# Nanobody mutations at the interface with an AraC-type domain

The target was an AraC-type arabinose-binding/dimerisation domain-containing protein from a marine metagenome.

Target sequence: MFLIDRVKFPFNLTLHKILVSDLDDLHDHPWNYSTLILKGGYWEHTVNGKHWCGPGHFRICKAKDLHRLELSKDKDGKDIPCWSLFFMGKHQHDWGFVKNGEWINNKKYLKEKYD

Starting nanobody, numbered sequentially along the chain: QVQLVESGGGLVQAGGSLRLSCAASGRTSNIIFFGWFRQAPGKEREIVGAILGGEGKPYYADSVRGRVTISRDYAQNTVYLQMNSLKPEDTAVYYCAALVPSPNGGGNEDYYDLYWGQGTQVTVSS

A model of the two together, with the target as the first chain:
């Protein structure tokens, strides 16, 4: 389940409070984007492995770049929230997940995962 | 390009106040994040506070809420961090940071570049 609290600003800027880790399969996005982490952090998993992204970490990402985000866990096993600024470009195409080497549209993927 | 120059750091006794300044120069149109991170020895960097968006909405970390005020002088392209009721745990290097639209965005996409100042030391003694 994806849970993000958002505060929107003009100019395609959103303040995100990321509450849960992404699903296990890597996904892409419908736009290019940039992020700046303000507080907390996460492991970003890509096709090349995983990297810790903490406060002050800034990156510019292409829509087709695959990733998933894994938050740290507290002592009770709950995700520790991450605050980030999020900058979206123009919508280019649909987004989806890669499972077993196959790209699957987000609607189809989520329907199959939760049916 | 953009340069950020911090000033105002120093040694202060617990309970005291300090005002940091960060002046931005160069290509500084349309800054959408202008603010401060800090890093204490052996600790991960953390946000302190920033001015967000063109309207200048302030954002503060919980650890400093109520004790700091951030403001921006648009004419001088400077952000200020007023810190009051300082505690020894506020001891850190304070880094100014700014996000500015990138000229290298390829014409069809909005991109931003993140700039950092050199850091200014704040030391709060008992």
């Amino acid at each position: 389940m994806f849970l993000i609290d958002r505060v929107k600003f003009p100019f395609n800027l959103t303040l995100h409070k990321i509450l849960v880790s992404d699903l296990d399969d890597l996904h892409d996005h419908p736009w290019n984007y940039s992020t700046l982490i303000l507080k907390g952090g996460y492991w970003e998993h890509t096709v090349n492995g995983k990297h810790w992204c903490g406060p002050g970490h800034f990156r510019i990402c292409k829509a087709k770049d695959l990733h998933r985000l894994e938050l740290s866990k507290d002592k009770d096993g709950k995700d520790i929230p991450c605050w980030s600024l999020f900058f979206m470009g123009k919508h280019q195409h649909d987004w989806g997940f890669v499972k077993n080497g196959e790209w699957i549209n987000n609607k189809k993927y989520l329907k199959e995962k939760y049916d | 390009q953009v340069q950020l120059v911090e000033s105002g750091g120093g040694l202060v006794q617990a309970g005291g106040s300090l005002r940091l300044s960060c002046a931005a120069s160069g290509r500084t149109s349309n800054i959408i994040f202008f603010g401060w991170f800090r890093q204490a020895p052996g600790k991960e960097r953390e946000i302190v506070g920033a001015i967000l968006g063109g309207e200048g909405k302030p954002y503060y970390a919980d650890s400093v809420r109520g004790r700091v005020t951030i403001s921006r002088d648009y004419a001088q392209n400077t952000v200020y961090l007023q810190m009051n009721s300082l505690k020894p745990e506020d001891t850190a290097v304070y880094y100014c940071a700014a996000l500015v639209p990138s000229p290298n965005g390829g014409g069809n996409e909005d991109y931003y570049d993140l700039y950092w100042g050199q850091g200014t030391q704040v030391t709060v003694s008992s």

All structures were modelled, and their effects on binding were predicted rather than measured.

## The CDR3 and CDR2 loops

Round 1 introduced N108D into the binder's CDR3, where N108 had no stable contact with the target. Versus the starting design, the variant was predicted to bind about equally well. D108 found no lasting partner either, which probably made the added charge unimportant. The starting sequence remained the working design.

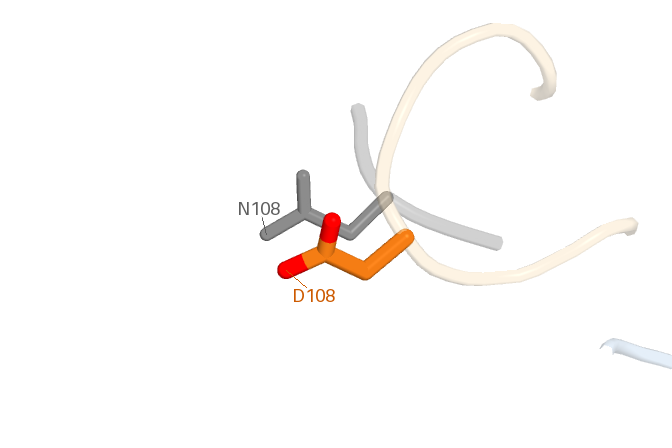
N108D, with no target residue close enough to draw; close-ups show old side chains in gray, new ones in orange and target residues in blue. Each close-up shows one of several predicted models, with close polar atoms joined by dashes; the text goes by what most predictions agree on, which may be fewer bonds.

Round 2 combined G53N+Y59V in CDR2. G53 had grazed target L13, and Y59 had rested against target L15 and L38. Computed binding was far weaker than that of the working design, and the pair was dropped. No reliable binding mode emerged. Lost glycine flexibility or removal of the aromatic ring could have been responsible.

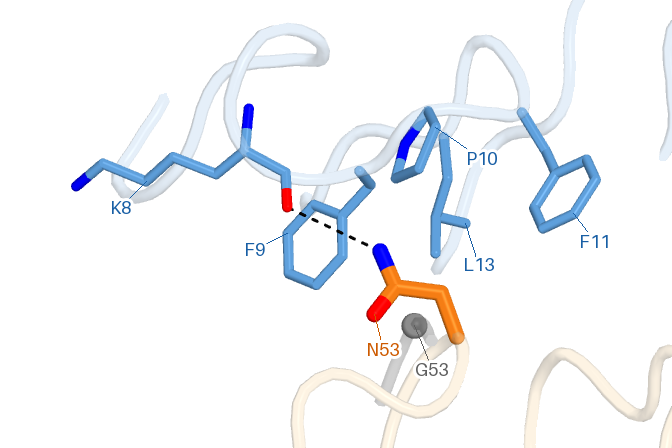
G53N near target F9, P10, F11 and L13.

Round 3 tested E55W at a CDR2 residue that had only brushed target P10. The variant was expected to bind about as avidly as the working design and was not kept. W55 lay against P10, but binder K57 lost its contact with target F9, possibly cancelling any gain.

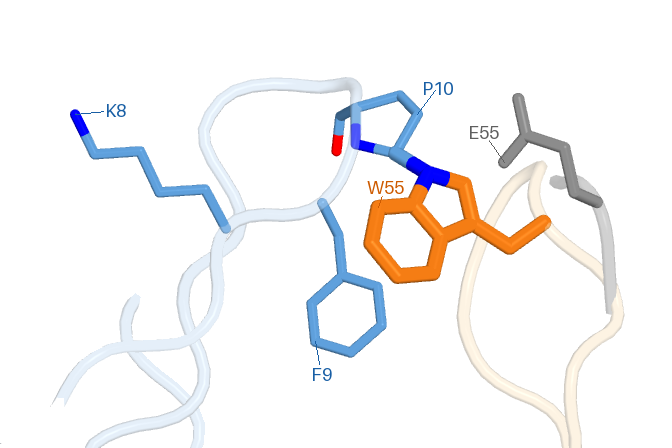
E55W near target K8, F9 and P10.

In round 4, L114V shortened a CDR3 side chain that had touched target L36 and F58. The mutation was expected to weaken the complex and was discarded. V114 reached only F58, and binder K57 lost target F9, although framework F37 picked up target L36. Valine probably filled this hydrophobic site less completely.

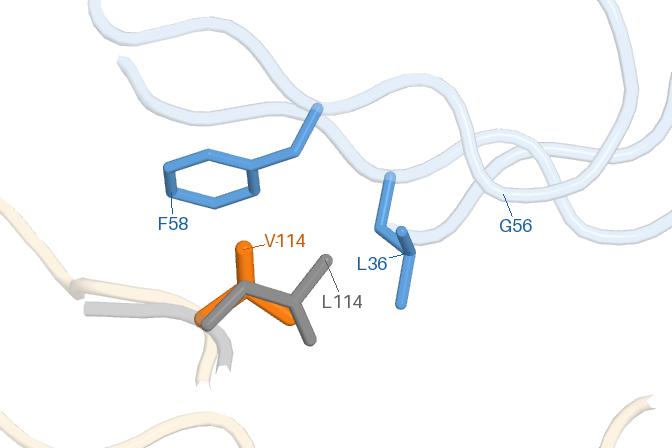
L114V near target L36, G56 and F58.

## Around the target's phenylalanines

Round 5 paired L52K+Y112L. In CDR2, L52 had contacted target F9 and L85, while in CDR3, Y112 had sat among target F11, F58 and F87. By the model's reckoning, the variant was a far weaker binder than the working design, and it was rejected. The complex could not be modelled with confidence, and this round alone could not separate the two mutations.

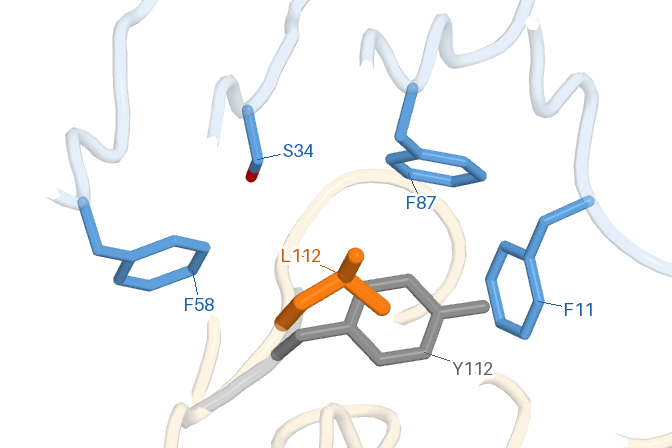
Y112L near target F11, S34, F58 and F87.

Round 6 applied Y112L alone, again replacing the ring beside target F11, F58 and F87. With this mutation, the binder was predicted to outbind the working design, and it was carried forward. L112 kept F58 and F87 and formed a backbone hydrogen bond with target S34, perhaps because a smaller side chain let the loop settle closer. Binder I32 moved from target F87 to L13, L99 lost F87, and framework I47 lost its backbone bond with target L38. The contrast with round 5 implicated L52K, which had probably put a charge against a nonpolar surface.

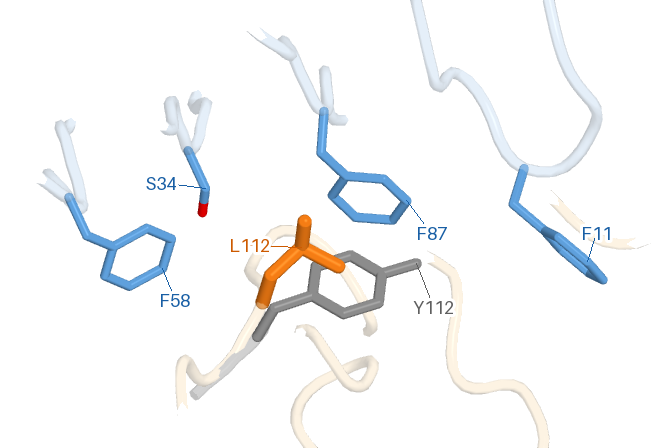
Y112L on its own, near target F11, S34, F58 and F87.

Round 7 made L99F+Y111Q in CDR3, where L99 had touched target L36 and F58, and Y111 had touched target I60. Against the working design, the variant was predicted to be much the weaker binder and was set aside. No dependable pose was found. Phenylalanine may have crowded position 99, or glutamine may have covered I60 poorly.

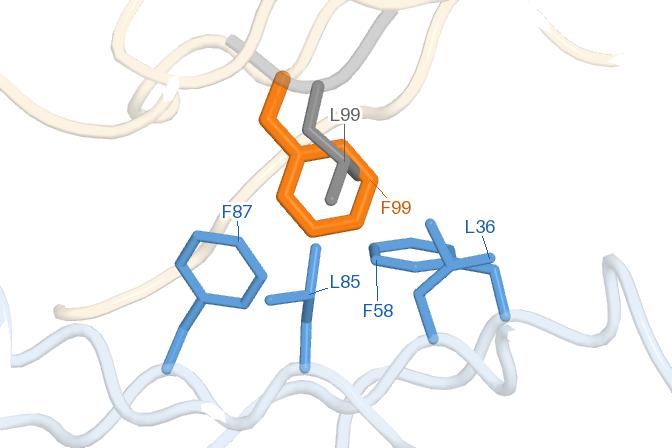
L99F near target L36, F58, L85 and F87.

Round 8 placed E109P in CDR3, at a residue in marginal contact with target F87. Modelled binding was on par with that of the working design, which was retained. P109 met target Y33, F87, M88 and G89, and binder I32 regained F87. The contacts did not explain the lack of benefit.

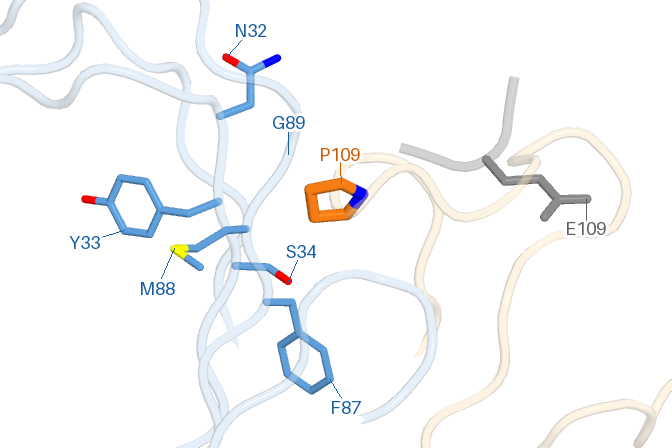
E109P near target Y33, F87, M88 and G89, with the old binder superimposed on the new pose.

## The loops near target F9 and N32

Round 9 introduced N30H into CDR1, where N30 had no persistent target contact. The variant was expected to bind roughly as tightly as the working design and was not adopted. H30 reached target K8 and F9, but such peripheral contacts apparently added little.

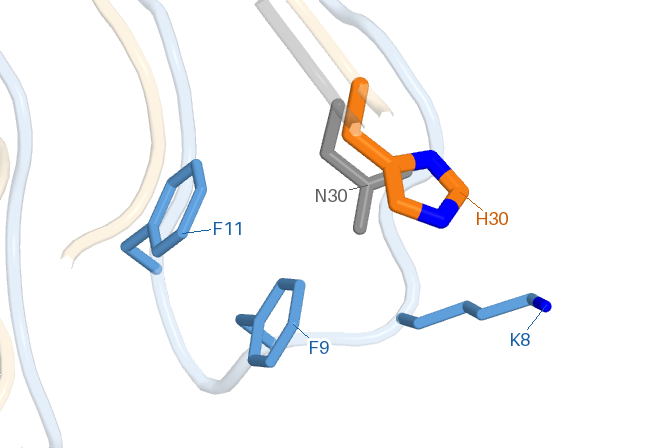
N30H near target K8, F9 and F11.

Round 10 tested L52P at the CDR2 leucine that had touched target F9 and L85. The mutation was predicted to weaken the complex severely and was rejected. No trustworthy pose was obtained. Like lysine, proline probably failed to replace leucine's hydrophobic fit, and it may also have distorted the backbone.

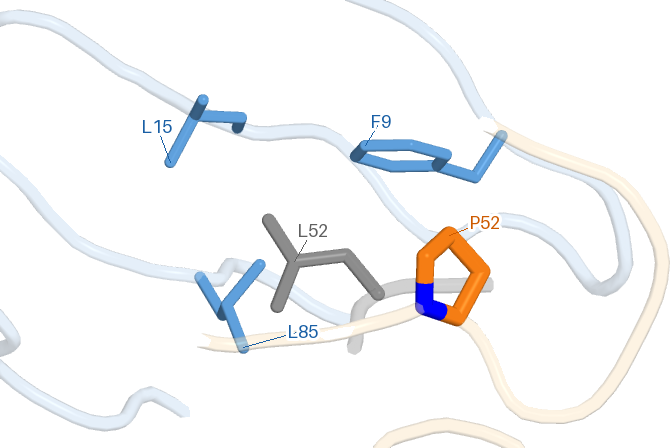
L52P near target F9, L15 and L85.

Round 11 combined D110S+D113F in CDR3. D110 had leaned on target N32 and hydrogen-bonded to it, while D113 had skimmed target F58. The model rated the variant a weaker binder than the working design, and it was dropped. S110 touched target F87 instead of N32, and F113 had no stable partner. Either the unreplaced hydrogen bond or the unused aromatic ring could have been the cost.

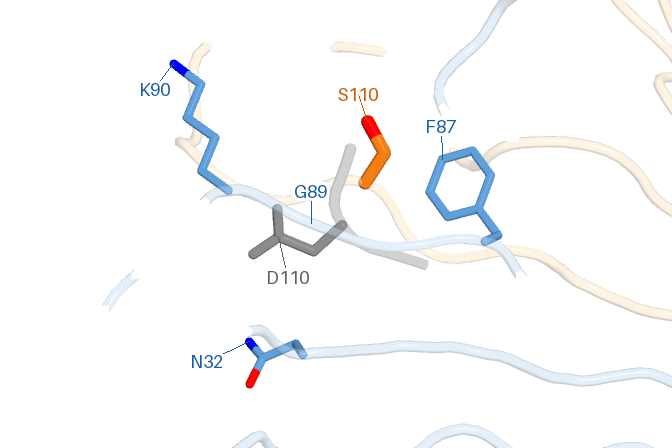
D110S near target N32, F87, G89 and K90.

Round 12 paired L52Y+E109L, changing the binder's contact with target F9 and L85 and its light touch on target F87. With both included, the binder was predicted to fall far short of the working design, and neither was kept. The pose shifted, with Y52 retaining only L85 and L109 meeting target F11 and F87. Binder I47 regained its backbone bond with target L38, but I32 lost target L13. A poor tyrosine fit would agree with the other substitutions at 52, although E109L may have contributed.

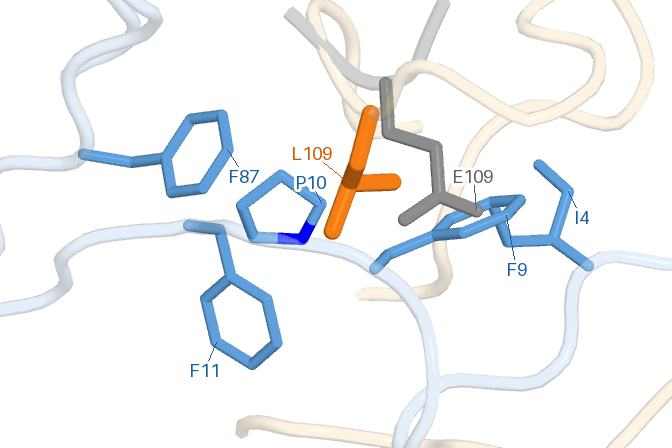
E109L near target F9, P10, F11 and F87.

## Across the target's strands

Round 13 made I32L in CDR1, where I32 had rested on target L13. Versus the working design, the variant was predicted to be the stronger binder, and it became the new working design. L32 contacted target F87 instead. Because the residues are isomers, the gain probably came from a better-fitting shape.

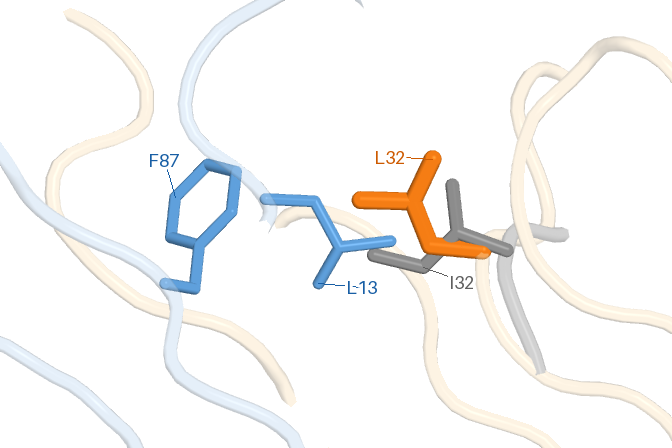
I32L near target L13 and F87.

Round 14 combined Y59F+D110G. Y59 had touched target L15 and L38, and D110 by then lay against target G89. Computed binding was stronger than that of the working design, and both mutations were carried forward. F59 kept its partners and added target W83, while the G110 backbone hydrogen-bonded with target S34, including a main-chain pairing. Binder L32 gained target L13, and L52 gained target L15 and L38, though L114 lost target L36. Removing the hydroxyl may have suited the nonpolar patch, and glycine may have let CDR3 approach the strand, but neither change was tested alone.

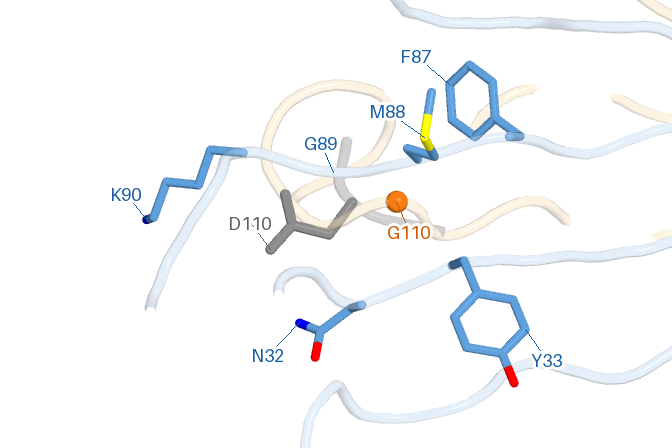
D110G near target N32, Y33, F87 and G89.

Round 15 tested F33V at a CDR1 residue that had spanned target L36, L38 and L85. The variant was expected to bind less avidly than the working design and was discarded. V33 reached only L85, and binder L32 lost target L13. Valine was probably too small to bridge the three leucines.

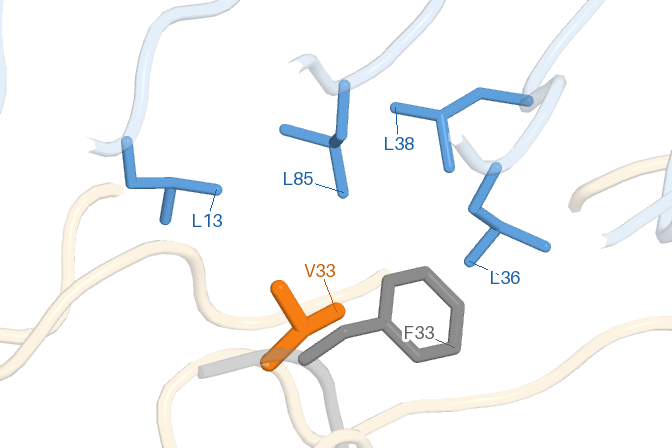
F33V near target L13, L36, L38 and L85.

Round 16 paired L99R+L112F in CDR3. L99 had contacted target L36 and F58, while L112 had touched target S34, F58 and F87 and made a backbone hydrogen bond with S34. The pair was expected to weaken the complex greatly and was rejected. The model gave no reliable arrangement. Arginine may have been too large and polar for its site, and a ring at 112 may have undone the close fit against S34.

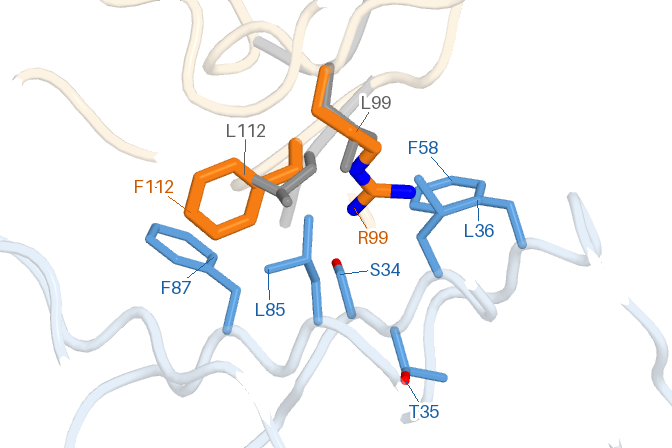
L99R+L112F near target S34, L36, F58 and F87, with the variant superimposed on the earlier design's pose.

## The CDR2 turn

Round 17 introduced G54A at a binder position with no sustained target contact. By the model's reckoning, the variant bound about as well as the working design, which stayed in place. A54 only grazed target F11, probably too lightly to matter.

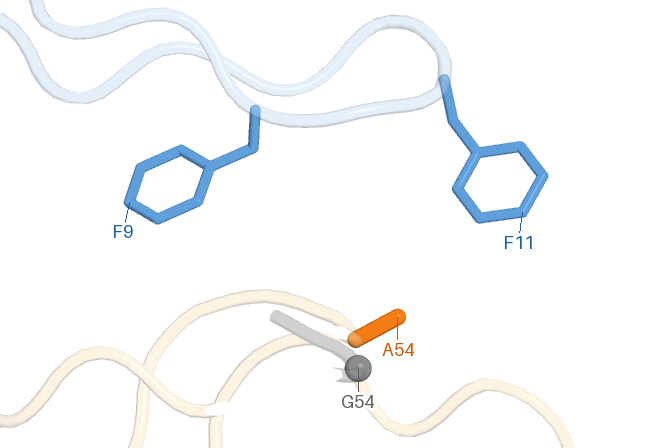
G54A near target F9 and F11.

Round 18 combined G54R+K57I, at two binder residues that both lacked stable target contacts in the working design. With these included, predicted binding tracked the working design closely, and they were not adopted. R54 met target F11 and I57 met target F9, again suggesting that contacts along this edge counted for little.

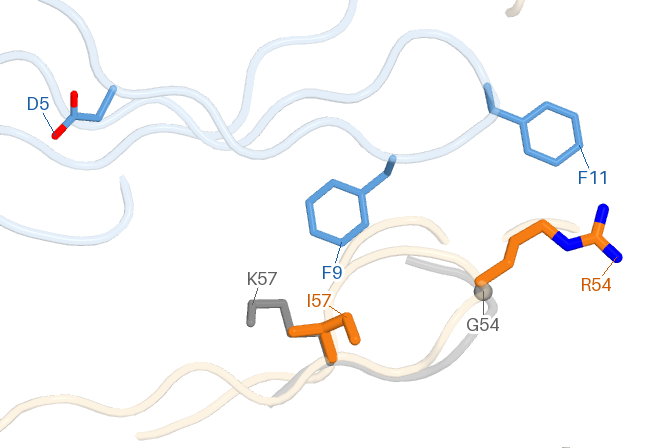
G54R+K57I near target D5, F9 and F11.

## What the target favored

The best design carried I32L+Y59F+D110G+Y112L. It had a confidently modelled interface and was predicted to bind far more strongly than the starting nanobody.

Final sequence: QVQLVESGGGLVQAGGSLRLSCAASGRTSNILFFGWFRQAPGKEREIVGAILGGEGKPFYADSVRGRVTISRDYAQNTVYLQMNSLKPEDTAVYYCAALVPSPNGGGNEGYLDLYWGQGTQVTVSS

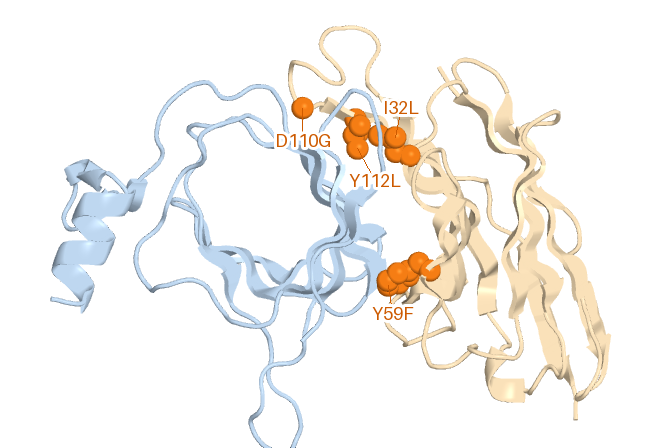
The final complex, with the target in pale blue, the binder in pale orange and the side chains that differ from the start as orange spheres.

The predictions favored close hydrophobic coverage of the target's strands. Binder F33 supplied a ring across target L36, L38 and L85, and F59 another against target L15, L38 and W83. Leucine suited binder position 32 against target L13 and F87, position 52 against target L15, L38 and L85, and positions 99, 112 and 114 around target F58. Framework F37, I47 and W116 extended this coverage to the region of target L38 and G56.

The favored design also brought the CDR3 backbone close to the target. Binder G110 and L112 hydrogen-bonded with target S34, N108 with target K90, and E109 and Y111 with target N32, while Y111 also covered target I60. In the framework, E44 hydrogen-bonded to target W52 and D62 formed a salt bridge with target K39, although neither was varied.

The predictions argued against shrinking binder positions 33 or 114 to valine and against lysine or proline at 52. Tyrosine at 52, valine at 59, and phenylalanine or arginine at 99 were also suspect, but appeared only in pairs. Extra contacts with the target's edge from K8 to F11, made from binder positions 30, 54, 55 and 57, brought no clear predicted gain.